Substitutions in a minibinder against a Flavobacteriaceae LUD domain

The binder covers a surface of helices and strands on a LUD domain-containing protein from Flavobacteriaceae, where hydrophobic and aromatic side chains lie among many acidic residues and several lysines. The binder, 68 residues long, meets it with its second and third helices. All structures and binding outcomes here are predictions from modeled interfaces, not measurements.

Target: MPKPEIPVDEEFMINFKKNGGKFLYCEDENELRLNFFEILKENQWEKCEAYCSNLEIPKIFKHTKLKFNKNLSACVFLSDCEFLISNTGAILVSSCQMGDKRLADLPLNFIIIAKTSQMIKTIGEGLQKINKKHNRILPTNITTIKTFEEKKDSDFMTYGSTPKNLYLLLLEDL

Starting binder: NEEVEALLEPLEEALENGEISFREFLRRFRRIIRKHKISLRDQWRYLQEFYKFWERLRRRRRRRRRRR

Folding the sequences together gives this model.
Amino acid sequence: MPKPEIPVDEEFMINFKKNGGKFLYCEDENELRLNFFEILKENQWEKCEAYCSNLEIPKIFKHTKLKFNKNLSACVFLSDCEFLISNTGAILVSSCQMGDKRLADLPLNFIIIAKTSQMIKTIGEGLQKINKKHNRILPTNITTIKTFEEKKDSDFMTYGSTPKNLYLLLLEDL
Amino acid sequence: NEEVEALLEPLEEALENGEISFREFLRRFRRIIRKHKISLRDQWRYLQEFYKFWERLRRRRRRRRRRR
């Protein structure tokens, strides 16, 4: 019987960082807004378009000059996620986030908003929770985002190894 | 930034000693960064150093538990 377990939050963040991910911890919604602005400033996205299909996310950031739409030419994909998978450091998403697009179709730059309560141990656990949450209509296109660094050996393409430039805004809700 | 580093050292020590949780460390880390107006670019450097420290701490704890 496995006894010594790494806490889910520590395990996720270690593995997420190993995957090349960037995160900002947000103590509350005010910090979420401030950290979001810092990401925009660092990337000079203050007046860009953000691809965002979630209608609630723009309300959090309604005081920004971002234009929220679903243009694939947008500077950044802005979204929530289903879960954060600690044993792999991956972000679990579905058609609820991506609509009818694949990861490769979306902008290179990602800002993902997640809550600390969305950290879970395994993808199997996540799939079970998704199934339970959507008891009638299971979302399609369930996938994980795990590669966050640009490849040095980049003459190909299709590995899905083109990394997203991804920022995770991790909001404390526990 | 010399002042920020001086504030981070005891915080890392407290985490190493188990005096604060990982979440408490993150909270205090973010507050220090924001109070001192550290750019996001510089923050990534601080986070990289923290990651190296934390990975070493994690390896130490695993070794002690697997000890004979």

Each mutant is made from, and compared with, the best design so far. Substituted positions belong to the binder, and their contact partners to the target.

1. With phenylalanine 22 changed to histidine and leucine 26 to proline, predicted engagement with the target fades sharply. Phe22 packs against Glu10 and Met13, and Leu26 against Met13, Phe23 and Tyr25, but the mutant cannot be placed with confidence. Proline may disrupt helix 2, although the histidine could also contribute.

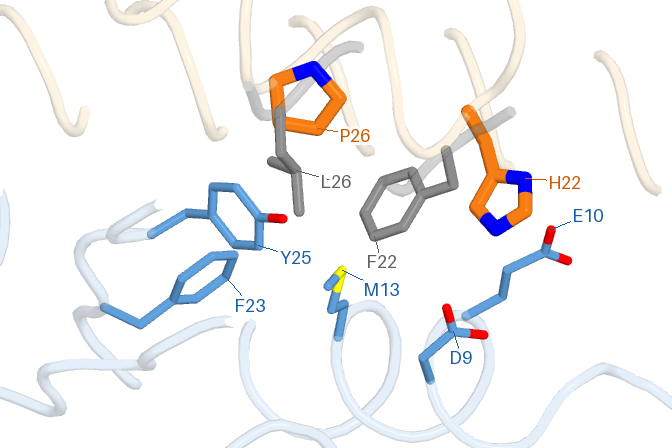
Phenylalanine 22 to histidine and leucine 26 to proline near target Met13, Phe23 and Tyr25, with old side chains gray, new ones orange and target residues blue. Only one of the repeated predictions is pictured each time, with dashes for its possible hydrogen bonds; only those that persist from model to model count as bonds in the text.

2. Changing arginine 23 to leucine and leucine 40 to phenylalanine greatly reduces predicted binding. Arg23 forms salt bridges with Asp9 and Glu172, while Leu40 nestles among Leu24, Glu38, Ile39 and Glu42. No reliable binding mode remains, perhaps through lost charge pairing, crowding by the ring, or both.

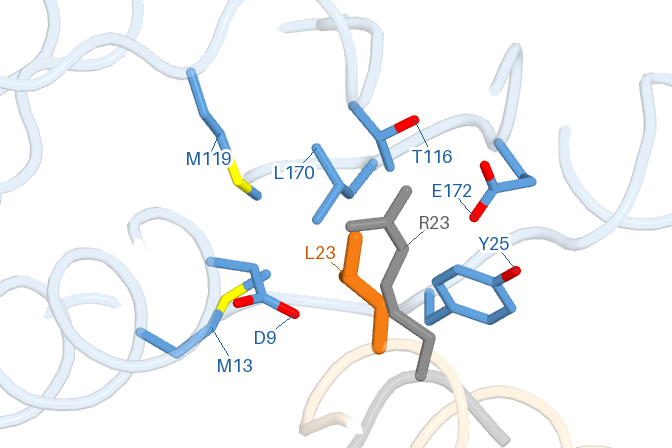
Arginine 23 to leucine, with target Asp9, Thr116 and Glu172.

3. The predicted effect of leucine 47 to glutamine is positive. The leucine, in helix 3, only grazes Phe23. Glutamine packs against that residue and hydrogen-bonds to its backbone and to Lys17, suggesting that the amide satisfies polar groups that leucine cannot. This mutant becomes the best design so far.

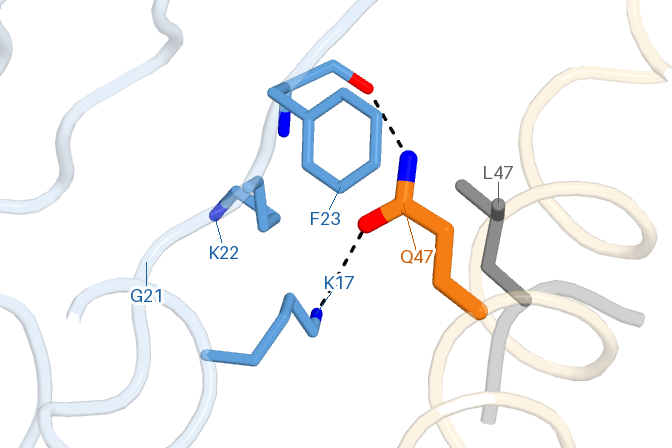
Leucine 47 to glutamine, with target Lys17 and Phe23.

4. The tyrosine 51 to leucine mutant likely engages the target about as well as before. Tyrosine lies against Lys17 and Lys18, whereas leucine touches Met13, Lys17 and Phe23. The more hydrophobic setting brings no clear gain here, and the substitution is not kept.

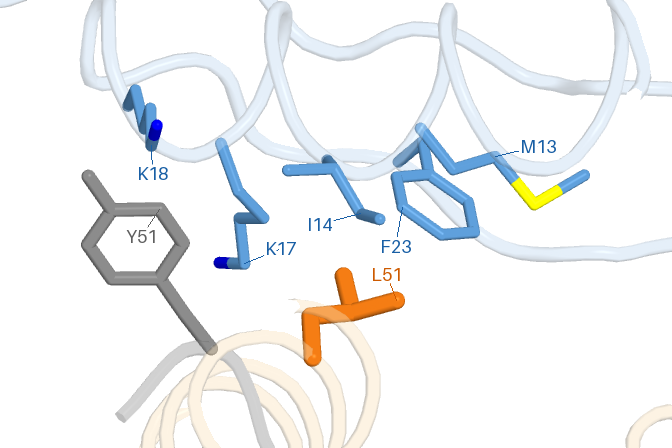
Tyrosine 51 to leucine, with target Met13, Lys17, Lys18 and Phe23.

5. Combining arginine 30 to lysine with tyrosine 51 to leucine leaves predicted binding essentially unaltered. Lysine preserves the arginine's packing on Tyr25 and salt bridge to Glu31, and adds a bridge to Glu27. Leu51 again reaches Met13 and Phe23. Either cation seems to suit the acidic patch, and neither substitution is retained.

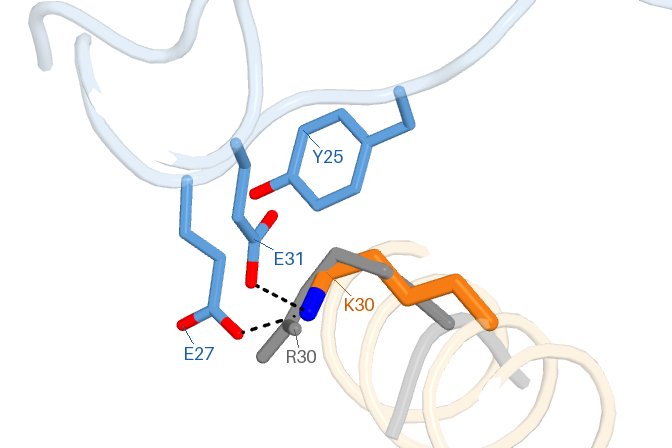
Arginine 30 to lysine, with target Tyr25, Glu27 and Glu31.

6. The predicted effect of arginine 23 to tyrosine is strongly negative. The arginine packs on Tyr25 and Thr116 while bridging Asp9 and Glu172, and without it the complex is no longer modeled convincingly. This lone substitution isolates position 23, where an uncharged ring apparently cannot replace a cation between two carboxylates.

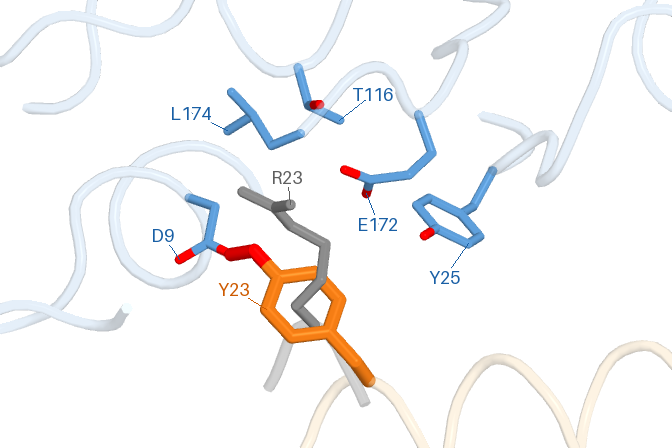
Arginine 23 to tyrosine, with target Asp9, Tyr25, Thr116 and Glu172.

7. With arginine 62 changed to isoleucine, predicted engagement remains steady. The arginine has no persistent partner, and isoleucine gains a contact with Ile6 in a target loop. This peripheral packing seems to add little and is not adopted.

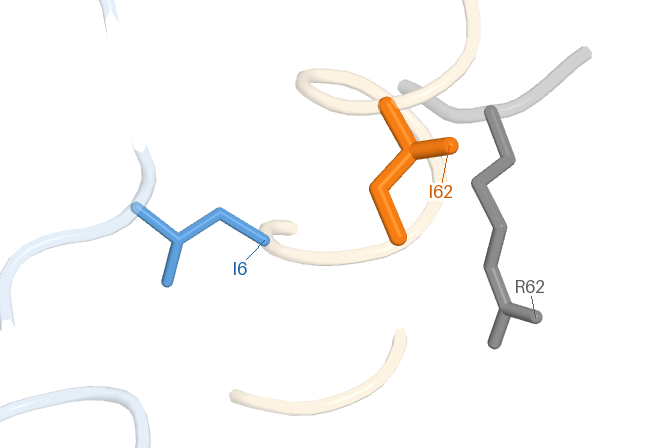
Arginine 62 to isoleucine, with target Ile6.

8. Changing glycine 18 to tyrosine and tryptophan 54 to histidine scarcely alters predicted binding. Position 18, in a binder loop, makes no lasting contact in either form. Trp54 packs on Met13 and Ile14, while histidine keeps Ile14 and hydrogen-bonds to Glu10, possibly offsetting the lost packing. Neither is kept.

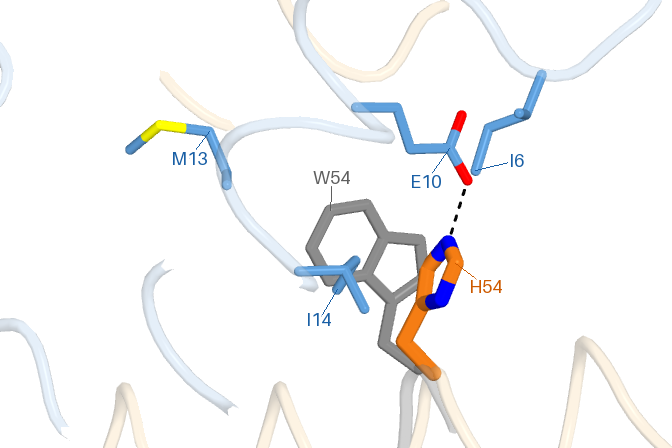
Tryptophan 54 to histidine, with target Glu10, Met13 and Ile14.

9. The predicted effect of arginine 30 to lysine with glutamine 47 to valine is markedly negative. Lys30 again pairs with Glu27 and Glu31, but valine merely packs on Lys17, losing both of the glutamine's hydrogen bonds. Since Lys30 is tolerated in mutant 5, the valine is the likelier cause.

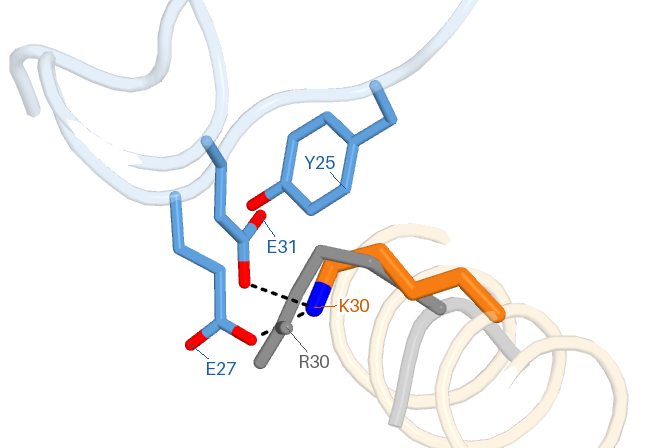
Arginine 30 to lysine, with target Tyr25, Glu27 and Glu31.

10. On changing arginine 23 to glutamate and leucine 40 to lysine, predicted engagement falls steeply. The mutant has no dependable placement. Glutamate would face Asp9 and Glu172 with like charge, and lysine would put a charge where leucine packs on Leu24 and Ile39. Their shares of the loss cannot be separated.

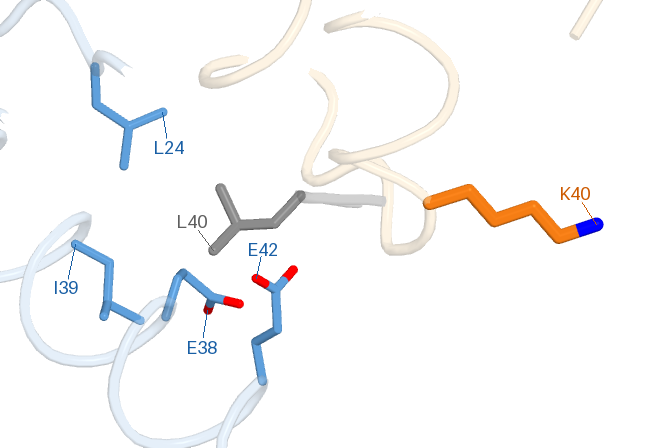
Leucine 40 to lysine, laid onto the earlier design's pose, with target Leu24, Glu38, Ile39 and Glu42.

11. Changing arginine 23 to glutamine and arginine 58 to valine severely reduces predicted binding. Arg58 rests on Ile6 and Ile14, but the uncertain model cannot show whether valine does likewise. Glutamine is polar yet cannot form the salt bridges to Asp9 and Glu172, so the result fits a need for charge at position 23.

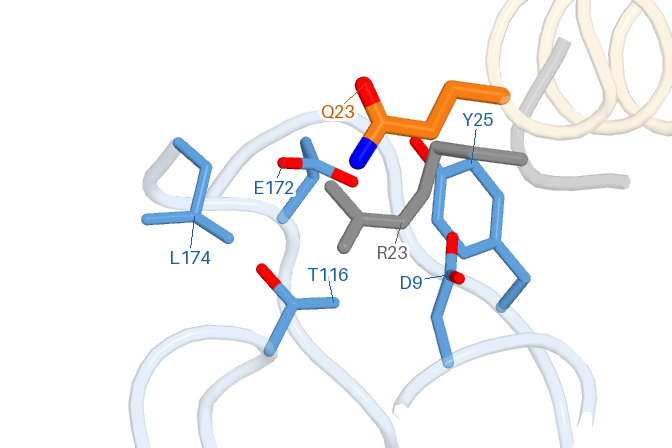
Arginine 23 to glutamine, with target Asp9, Tyr25 and Glu172.

12. The predicted effect of arginine 34 to lysine with tryptophan 44 to phenylalanine is neutral. Lysine maintains the salt bridge to Glu31. Phenylalanine gives up the tryptophan's hydrogen bond to Glu42 but still packs on Lys22, Leu24 and Tyr167, suggesting that the ring matters more than that bond. The pair is not retained.

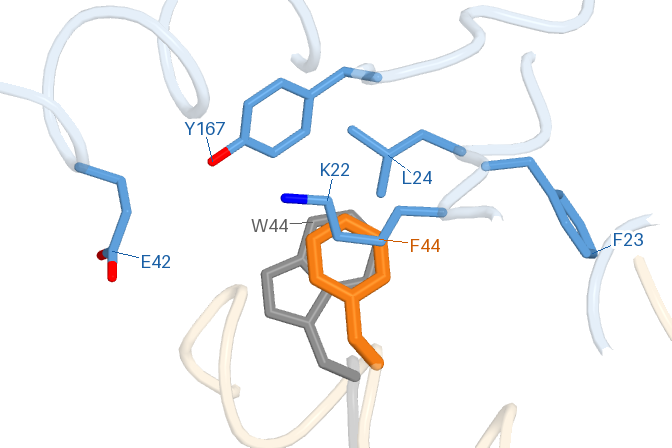
Tryptophan 44 to phenylalanine, with target Lys22, Leu24, Glu42 and Tyr167.

13. The mutant carrying arginine 23 to serine and arginine 34 to histidine likely engages the target far more weakly. Its position on the target is unresolved. Serine is too short and uncharged to bridge Asp9 and Glu172, and mostly neutral histidine would pair poorly with Glu31, so both may contribute.

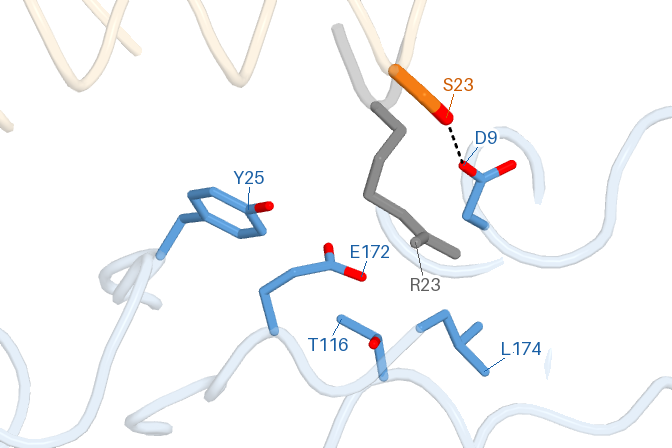
Arginine 23 to serine, with target Asp9, Thr116 and Glu172.

14. Changing tryptophan 44 to phenylalanine and tyrosine 51 to leucine boosts predicted binding. Phe44 loses the Glu42 hydrogen bond but adds Phe23 to its packing partners, and Leu51 trades Lys18 for Met13 and Phe23. Neither substitution brings a gain in earlier mutants, so they may cooperate around the target's Phe23. Both join Gln47 in the best design so far.

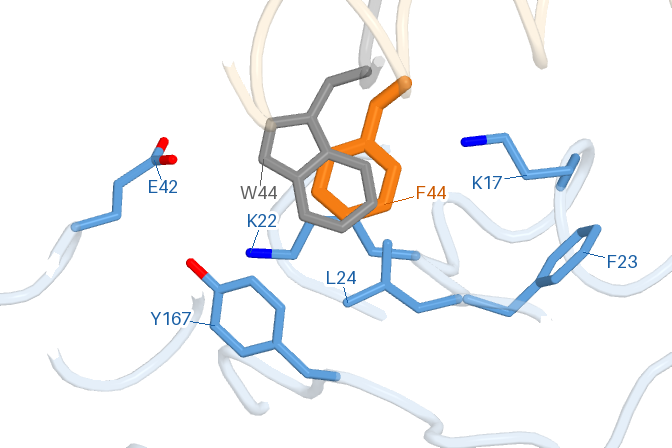
Tryptophan 44 to phenylalanine, with target Lys22, Phe23, Leu24 and Tyr167.

15. The predicted effect of phenylalanine 22 to methionine with leucine 26 to glutamine is negligible. Methionine keeps Glu10 and Met13 while losing Asp9, and glutamine keeps Met13 and Tyr25 while adding Phe23. Both residues suit a helix, which may explain the contrast with mutant 1. Neither is carried forward.

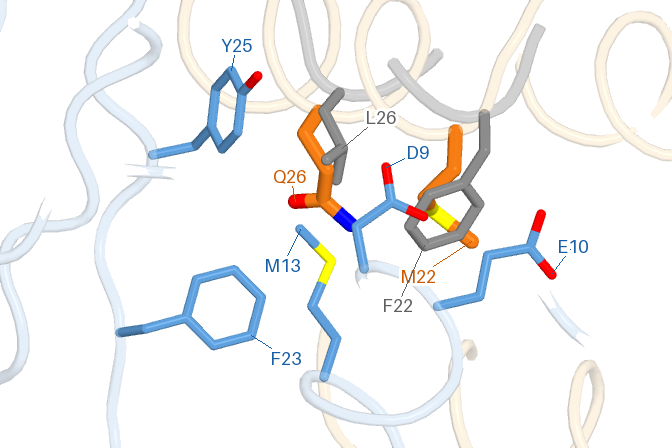
Phenylalanine 22 to methionine and leucine 26 to glutamine, with target Glu10, Met13, Phe23 and Tyr25.

16. With arginine 30 changed to lysine and arginine 58 to leucine, predicted engagement intensifies. Arg30 here bonds to Asn35 and Glu38, whereas lysine pairs with Glu27 and Glu31, still resting on Tyr25. Leu58 forfeits a salt bridge to Glu10 and only brushes Ile6, Glu10 and Ile14. These contacts do not clearly explain the gain or assign it to either substitution. Both enter the best design so far.

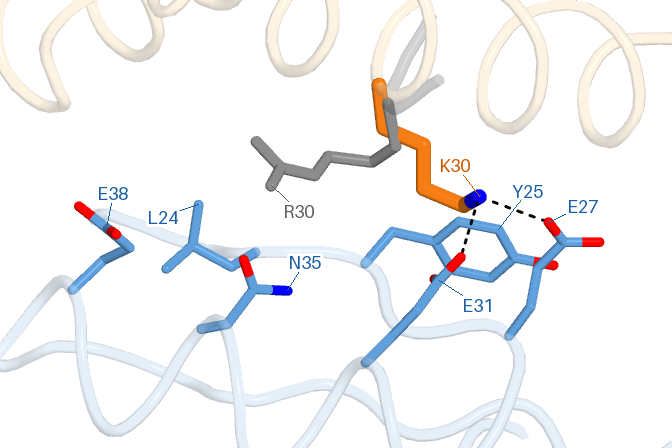
Arginine 30 to lysine, with target Tyr25, Glu27, Glu31, Asn35 and Glu38.

17. In this binder, arginine 62 to isoleucine does not appreciably alter predicted binding. Arginine skims Lys3, Pro4 and Ile6, while isoleucine settles against Ile6, now joined by the binder's Leu58. As in mutant 7, packing on this loop seems to count for little, and it is not kept.

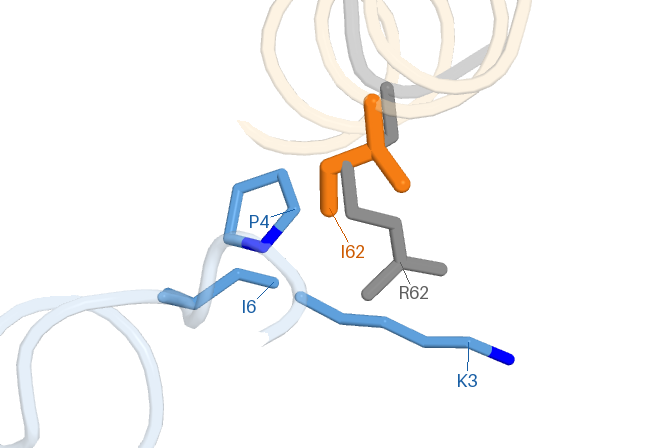
Arginine 62 to isoleucine, with target Lys3, Pro4 and Ile6.

18. The predicted effect of arginine 45 to glutamate with arginine 62 to isoleucine is neutral. Position 45 has no stable partner with either charge, which probably explains its tolerance. Ile62 packs on Pro4 and Ile6 without evident benefit, and neither substitution is adopted.

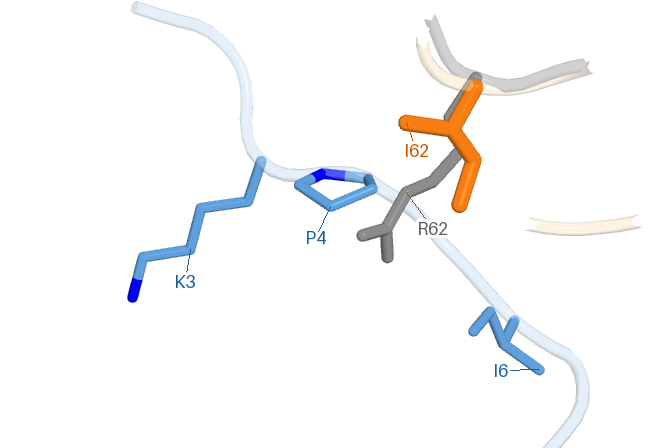
Arginine 62 to isoleucine, with target Lys3, Pro4 and Ile6.

The best design overall is mutant 16, carrying Lys30, Phe44, Gln47, Leu51 and Leu58. Its interface is modeled with confidence, and its predicted binding is far better than that of the starting binder.

Final binder: NEEVEALLEPLEEALENGEISFREFLRRFKRIIRKHKISLRDQFRYQQEFLKFWERLLRRRRRRRRRR

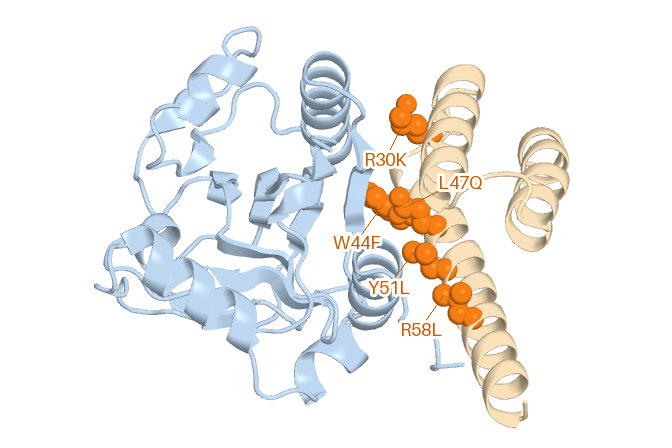
The final complex, with the target pale blue, the binder pale orange and side chains that differ from the start as orange spheres.

Against this target, the predictions favor arginine at binder position 23, between the target's Asp9 and Glu172. Every mutant lacking it fares far worse, although only tyrosine is tested alone. They also favor glutamine at 47, hydrogen-bonding to Lys17 and the Phe23 backbone, over leucine or valine. Around it, Phe44 and Leu51 are preferred as a pair, covering the target's Met13, Phe23, Leu24 and Tyr167. Lysine at 30, facing Glu27 and Glu31, is favored in combination with Leu58.

Binder positions 22 and 26 pack on Met13 and accept helix-compatible replacements, while the histidine and proline pair is best avoided. Leu40 packs on Leu24 and Ile39, but its tolerance is unknown because it changes only alongside Arg23. The substitutions tried at binder positions 18, 45 and 62 offer no predicted advantage.